How does a small protein hold on to a surface made mostly of greasy helices, with few polar groups to fix its position? That is the problem posed by this site on MrtJ, a JDVT-CTERM system glutamic-type intramembrane protease from Gammaproteobacteria. All structures and binding outcomes here come from computation, and none is measured.

Target: MHWLLPDGFAAGYLSDAMTLSGFLLIYPLVEEVLFRGVIQGELLRRPFFARSFSGISAANVVTSALFVLLHLMNQPLGWAVAVALPSLALGYFRERYQGVGLPILLHVLFNGTFLAAGMP

Starting binder: MSKKKLSKEEKEEEKKKRKAYIKFMLSFNKFILENFDYAEKILDAQQKKVKAKDELSEDDKVELSIADYLKSLIFPQKKIVKKKTKKLKKML

Predicted structure:
């Protein structure tokens, strides 16, 4: 992942803009469509994975575990584990309201905070 | 011709680049904060619909708790962005 830093701003602004757009918009969009839209949706079609406790389905748990594993590929263990609870919460709202809009919005904003916090 | 003349022009260009970067980051942070406010309004509206029911199911109670949890994630992130925004304004 490429960080947008001031020292490269004038010389590489197009590459930096595409990197920012990818991290902020494209990755959250693709990840939420894949995980909440496709994977969790397909698992919910099967009775075993549609079973739930207090609104948290087996499909949500499995999807969230896969989401954590994806983050382990690119992130330290502590960070990857820390996304488990947010992922379960987003998966809950995906099922409750049958849409990925809120998951996408929040994921984009969490990535946006990461960019804001890492920039001087 | 003086090298100080060229250094002065270089200093002015760097100042312009620095100011442009700060203004961009202020706009970015404003966008993030406005959309966090929007996400909080969505969660509030959903909670209000649930609370308006005469009787709350177990799933309704879980929904209220999970919405509160998501708000608890939003609040400290808004605080971080606001703090960075204040620092950026001082650098102008």
């Amino acid at each position: 992942m490429h960080w947008l830093l001031p020292d490269g701003f004038a010389a590489g602004y197009l590459s930096d803009a595409m990197t920012l757009s990818g991290f902020l918009l494209i990755y959250p969009l693709v990840e939420e469509v894949l995980f909440r839209g496709v994977i969790q949706g397909e698992l919910l079609r099967r009775p075993f994975f549609a079973r739930s406790f207090s609104g948290i389905s087996a499909a949500n748990v499995v999807t969230s575990a896969l989401f954590v594993l994806l983050h382990l590929m690119n992130q330290p263990l502590g960070w990857a584990v820390a996304v488990a609870l947010p992922s379960l919460a987003l998966g809950y709202f995906r099922e409750r309201y049958q849409g990925v809009g809120l998951p996408i919005l929040l994921h984009v904003l969490f990535n946006g905070t990461f960019l804001a916090a890492g920039m001087p | 011709m003086s090298k100080k003349k060229l250094s002065k022009e270089e200093k002015e260009e760097e100042k312009k680049k620095r100011k442009a970067y700060i203004k961009f980051m202020l706009s970015f942070n404003k966008f993030i904060l406005e959309n966090f406010d929007y996400a909080e309004k969505i969660l509030d509206a959903q909670q209000k619909k649930v609370k308006a029911k005469d009787e709350l199911s177990e799933d309704d109670k879980v929904e209220l708790s999970i919405a509160d949890y998501l708000k608890s994630l939003i609040f400290p992130q808004k605080k971080i962005v606001k703090k960075k925004t204040k620092k950026l304004k001082k650098m102008l």

The binder has 92 residues and meets the target with two helices. Each trial alters the parent sequence, meaning the best design so far, and is judged against it.

What happens to predicted affinity with L70F/K84E? Binder L70 rests against target A89, F93 and L106, while binder K84 hydrogen-bonds to the target backbone at A117 and M119. It falls sharply, and no reliable bound arrangement emerges. Phenylalanine may crowd its neighbours, and glutamate cannot donate lysine's hydrogen bonds, but either could be responsible.

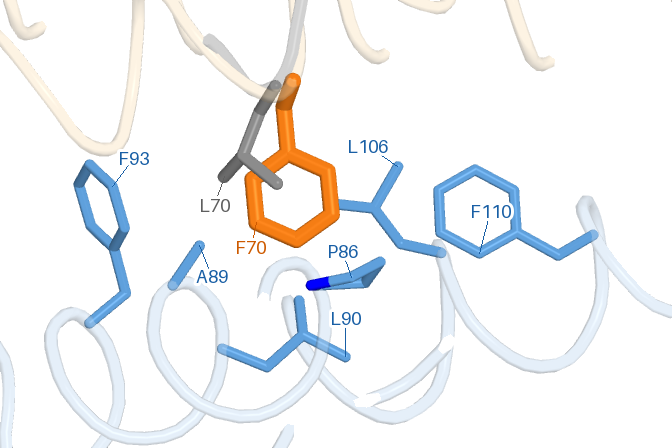
L70F overlaid on the parent's pose near target A89, F93 and L106, with the old side chain gray, the new one orange and target residues blue. Each close-up shows one of several predicted models, with close polar atoms joined by dashes; the description keeps to bonds found in a majority of the models.

What verdict would you give I66W, at an isoleucine that touches target A89, Y92 and F93? Unfavourable; predicted binding goes down. The placement of this variant is uncertain, so its contacts cannot explain why.

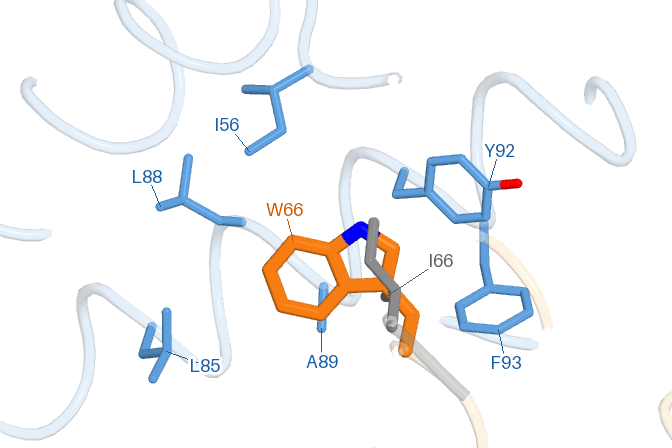
I66W with target I56, L85, L88, A89, Y92 and F93.

What's the verdict on Y21I/A39L, where binder Y21 grazes target M119 and P120 and binder A39 meets target L105? Unfavourable: much weaker predicted binding, with no dependable docking. Leucine may need more room than position 39 offers, though Y21I could contribute.

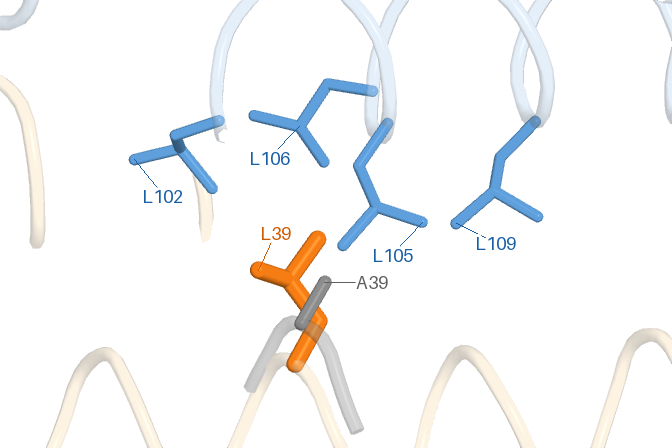
A39L overlaid on the parent's pose beside target L102, L105, L106 and L109.

Does Q46E, at a glutamine lying against target Y97, reduce predicted affinity? No, it leaves it about as is, and the parent stays. The glutamate keeps that contact and forms a salt bridge with target R96, but binder D60 loses its own bridge to R96. One charge pair seems simply to replace another.

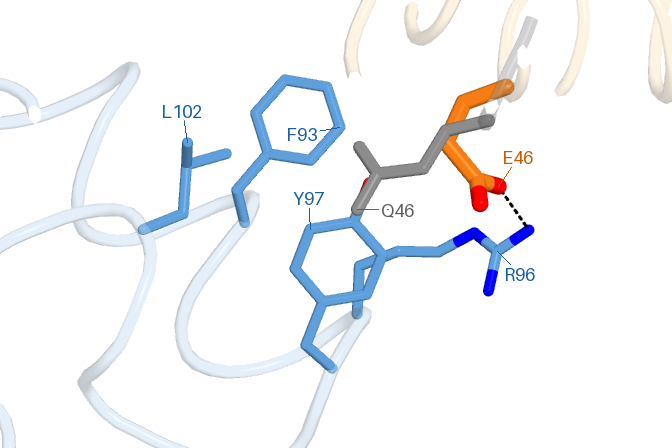
Q46E with target F93, R96, Y97 and L102.

What happens with A39M/L70N, which replaces the alanine against target L105 and the leucine against target A89, F93 and L106? Predicted affinity drops steeply, and the complex has no trustworthy geometry. Methionine adds bulk at 39, while asparagine puts a polar amide on a greasy patch. Either could be costly.

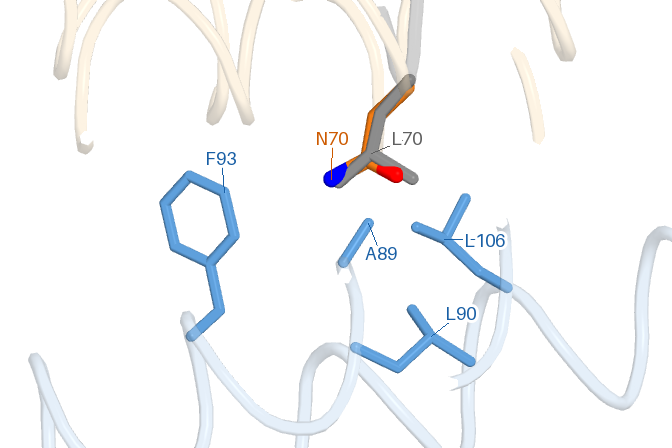
L70N overlaid on the parent's pose near target A89, L90, F93 and L106.

How would you judge Y21M/N35G, given that binder Y21 skims target M119 and P120 and binder N35 leans on target L109? Favourable; predicted binding goes up greatly, and this becomes the parent sequence. M21 makes no lasting contact and G35 only brushes L109. However, binder M25, F28 and A67 gain contacts with target P120, M119 and F93, respectively. Trimming these side chains may let the helices settle more snugly, though neither substitution can be credited alone.

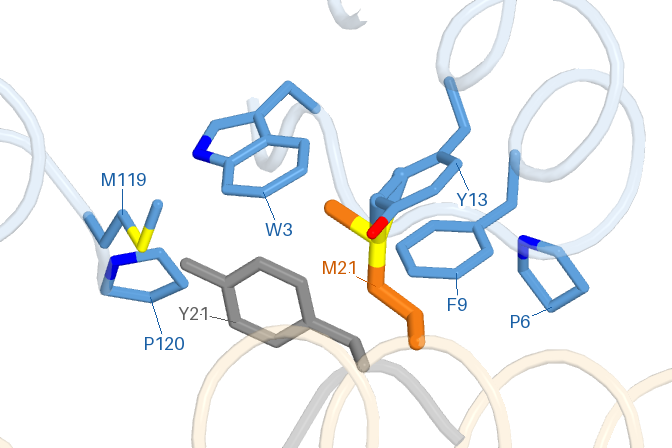
Y21M with target W3, P6, F9, Y13, M119 and P120.

What's the verdict on F24W/E63R? Binder F24 has no stable contact, whereas binder E63 lies against target Y92 and F93, hydrogen-bonds to Y97 and forms a salt bridge with R96. Unfavourable: weaker predicted binding. W24 reaches target L20, but R63 places a positive charge beside R96 and loses F93 and Y97. Binder D59 bridges to R96 as D60 lets go. Charge reversal is the likelier cause, although it is not isolated.

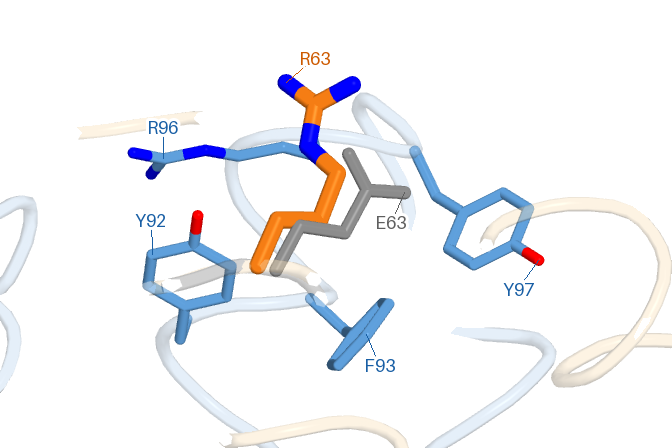
E63R with target Y92, F93, R96 and Y97.

Does I66W reduce predicted affinity in the parent carrying Y21M/N35G, where the isoleucine still touches target A89, Y92 and F93? No, it raises it, and the substitution is carried forward. Tryptophan keeps those partners and extends to target I56, L85 and L88, probably burying more nonpolar surface. The same substitution hurts the starting design, so its benefit appears to depend on how the rest of the binder sits.

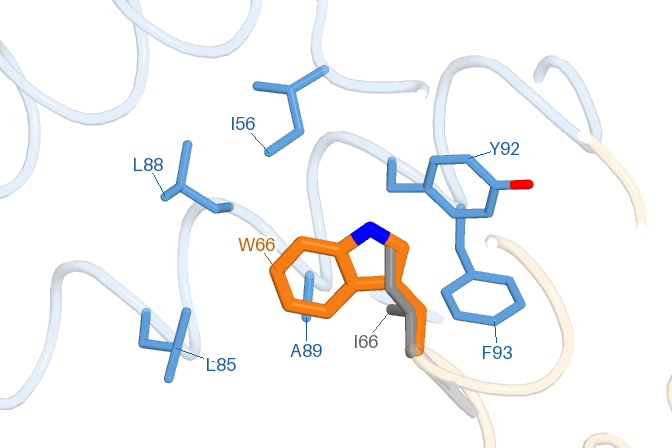
I66W with target I56, L85, L88, A89, Y92 and F93.

What happens with F28I/Y38I, when binder F28 spans target L24, G112, L115, A116 and M119, and binder Y38 meets target L105? Predicted affinity holds roughly steady, and the parent stays. I28 retains only L115, and I38 scarcely reaches L105. Binder F24 picks up target A17, and binder F31 picks up target L24 and V108, which may compensate.

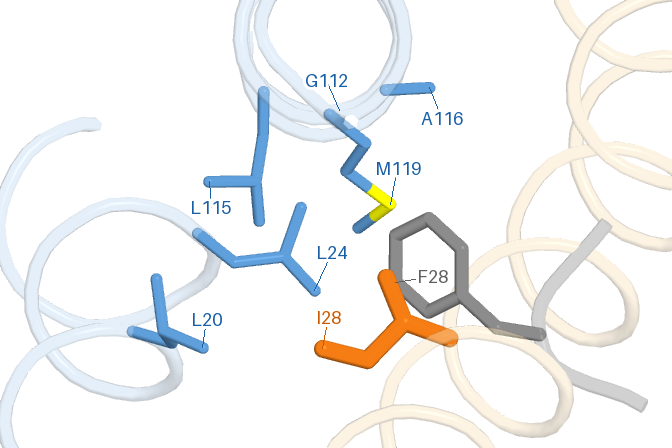
F28I with target L20, L24, G112, L115, A116 and M119.

What verdict would you give W66V, at the tryptophan covering target I56, L85, L88, A89, Y92 and F93? Unfavourable; predicted binding goes down. Valine reaches only A89, Y92 and F93, as isoleucine does, which suggests that the ring's longer reach is what helps in this parent.

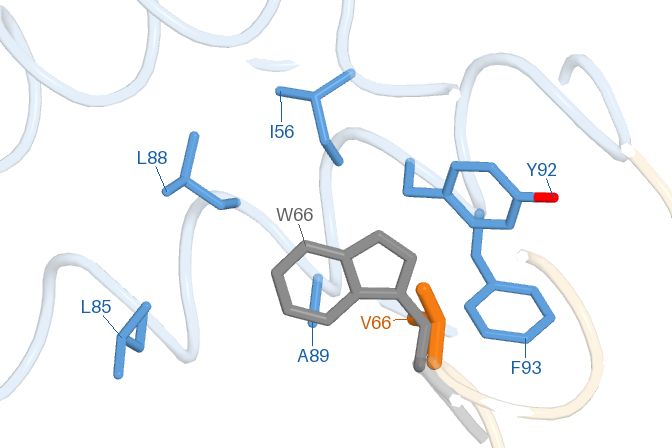
W66V with target I56, L85, L88, A89, Y92 and F93.

What about F28I/G35N, changing the ring over target L24, G112, L115, A116 and M119 and the glycine just touching target L109? Unfavourable: far weaker predicted binding, with no credible placement. Because F28I is tolerated alongside Y38I, suspicion falls on the restored asparagine, although the combination may be what matters.

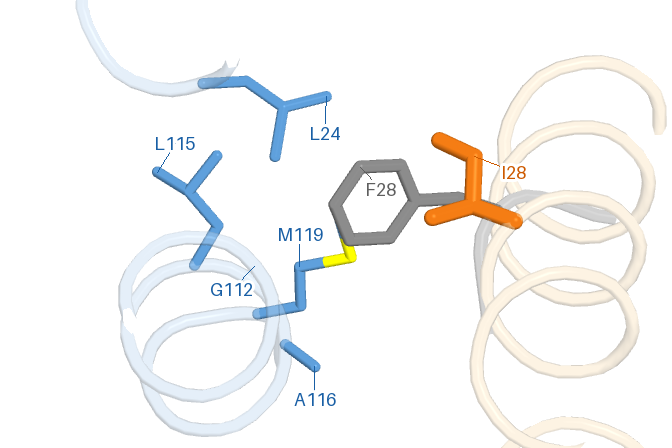
F28I overlaid on the parent's pose near target L24, G112, L115, A116 and M119.

Does K49E, at a lysine with no persistent target contact, reduce predicted affinity? No, it leaves it about the same, and the parent stays. Glutamate finds no partner either, so the charge here probably matters little.

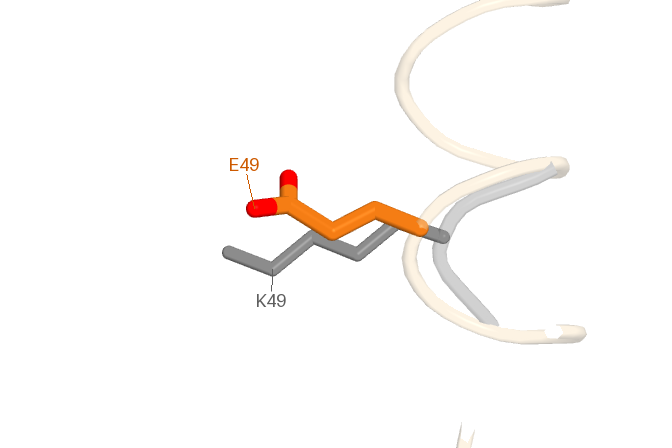
K49E, with no target residue near enough to be drawn.

What happens with K5N/Q46L, where binder K5 is in a loop free of the target and binder Q46 adjoins target Y97? Predicted affinity barely moves, and neither substitution is kept. N5 remains unengaged. L46 keeps Y97 and adds target F93, but binder L43 loses F93, an apparently even exchange.

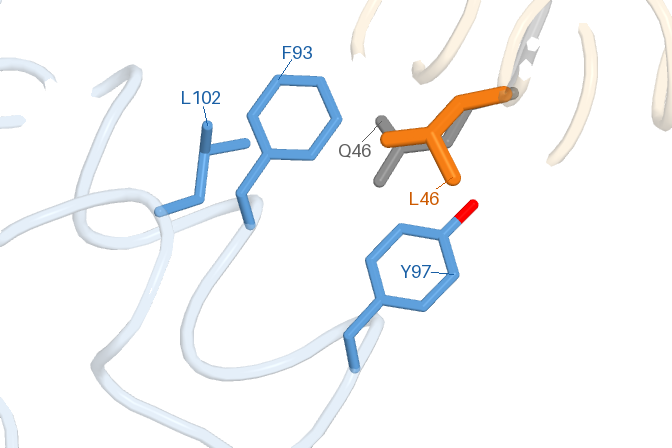
Q46L with target F93, Y97 and L102.

How would you judge F24P, at a first-helix position with no regular target partner? Neutral; predicted binding is flat, and the parent stays. Proline finds no partner either, and nearby binder N29 gains target M119 while binder F28 loses target A116. Proline usually strains helices, but any such cost is not evident here.

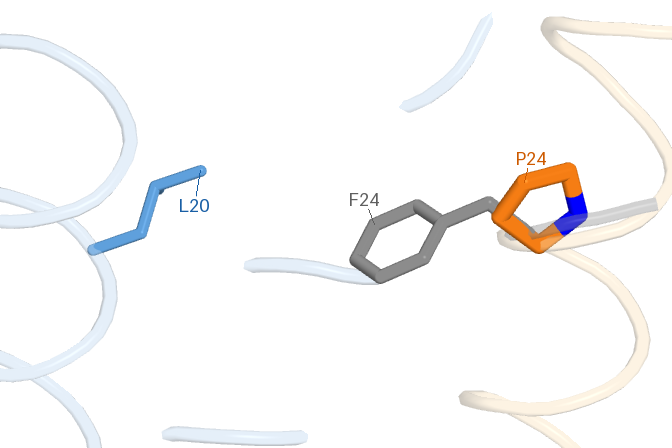
F24P with target L20.

What's the verdict on L43S/Y69V, where binder L43 touches target F93 and binder Y69 covers target L85, P86 and A89? Indifferent: no real predicted change, and the parent stays. S43 only grazes target Y97, and V69 only grazes L85. Binder L73 now meets L85 and binder W66 hydrogen-bonds to the backbone of target S54, perhaps offsetting the losses.

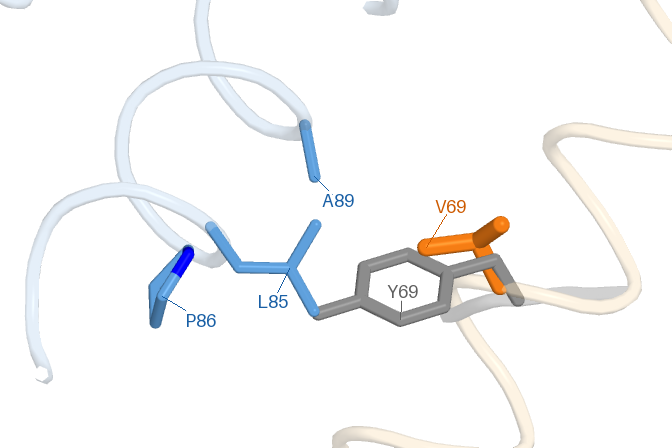
Y69V with target L85, P86 and A89.

Does Q46L/E63W reduce predicted affinity? Binder Q46 touches target Y97, and binder E63 sits among target Y92, F93, R96 and Y97, pairing with the arginine's charge. Yes, it reduces it greatly. L46 loses touch with the target. W63 keeps the glutamate's neighbours and hydrogen bonds but cannot form its salt bridge, and binder W66 loses target L88. Since Q46L is tolerated alongside K5N, losing the acid or adding bulk at 63 is the likelier cause.

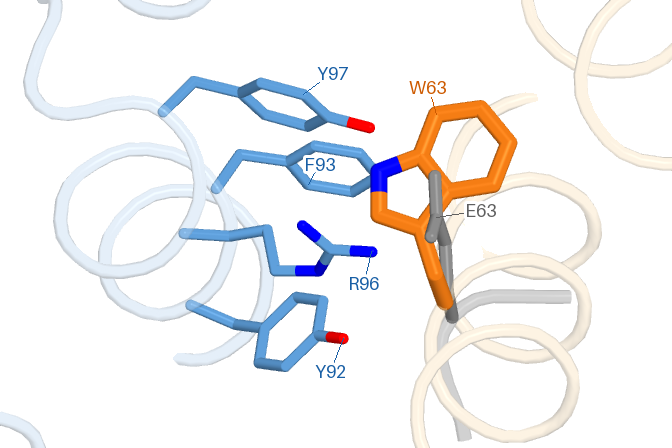
E63W with target Y92, F93, R96 and Y97.

The best design overall carries Y21M/N35G/I66W. It is predicted to bind far better than the start, with a confidently modelled interface.

Final binder: MSKKKLSKEEKEEEKKKRKAMIKFMLSFNKFILEGFDYAEKILDAQQKKVKAKDELSEDDKVELSWADYLKSLIFPQKKIVKKKTKKLKKML

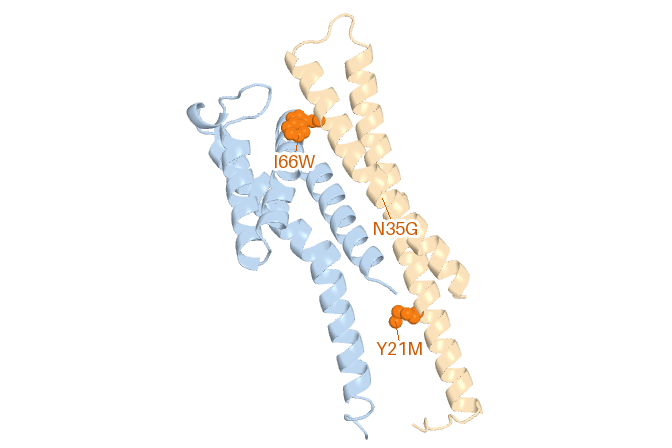
The final complex, with the target pale blue, the binder pale orange and side chains that differ from the start as orange spheres.

So what does this target want? The predictions favour a broad nonpolar face with a well-placed acid. On the binder's second helix, that means tryptophan at 66 reaching target I56, L85 and L88, leucine at 70 against target A89, F93 and L106, and glutamate at 63 paired with target R96. Binder L73, I74 and V81 extend the greasy face, while Q77 and K84 supply hydrogen bonds, though none of these is tested alone.

On the first helix, the predictions favour glycine at 35 together with methionine at 21, a background in which the tryptophan pays off, and alanine at 39. Binder M25, F28, I32 and F36 add nonpolar contacts. Positions 5, 24, 38, 43, 46, 49 and 69 appear more forgiving.

The predictions argue against shrinking 66 in this background. On the less certain evidence of paired substitutions, they also argue against arginine or tryptophan at 63, asparagine at 35, bulk at 39, phenylalanine or asparagine at 70, and an acid at 84.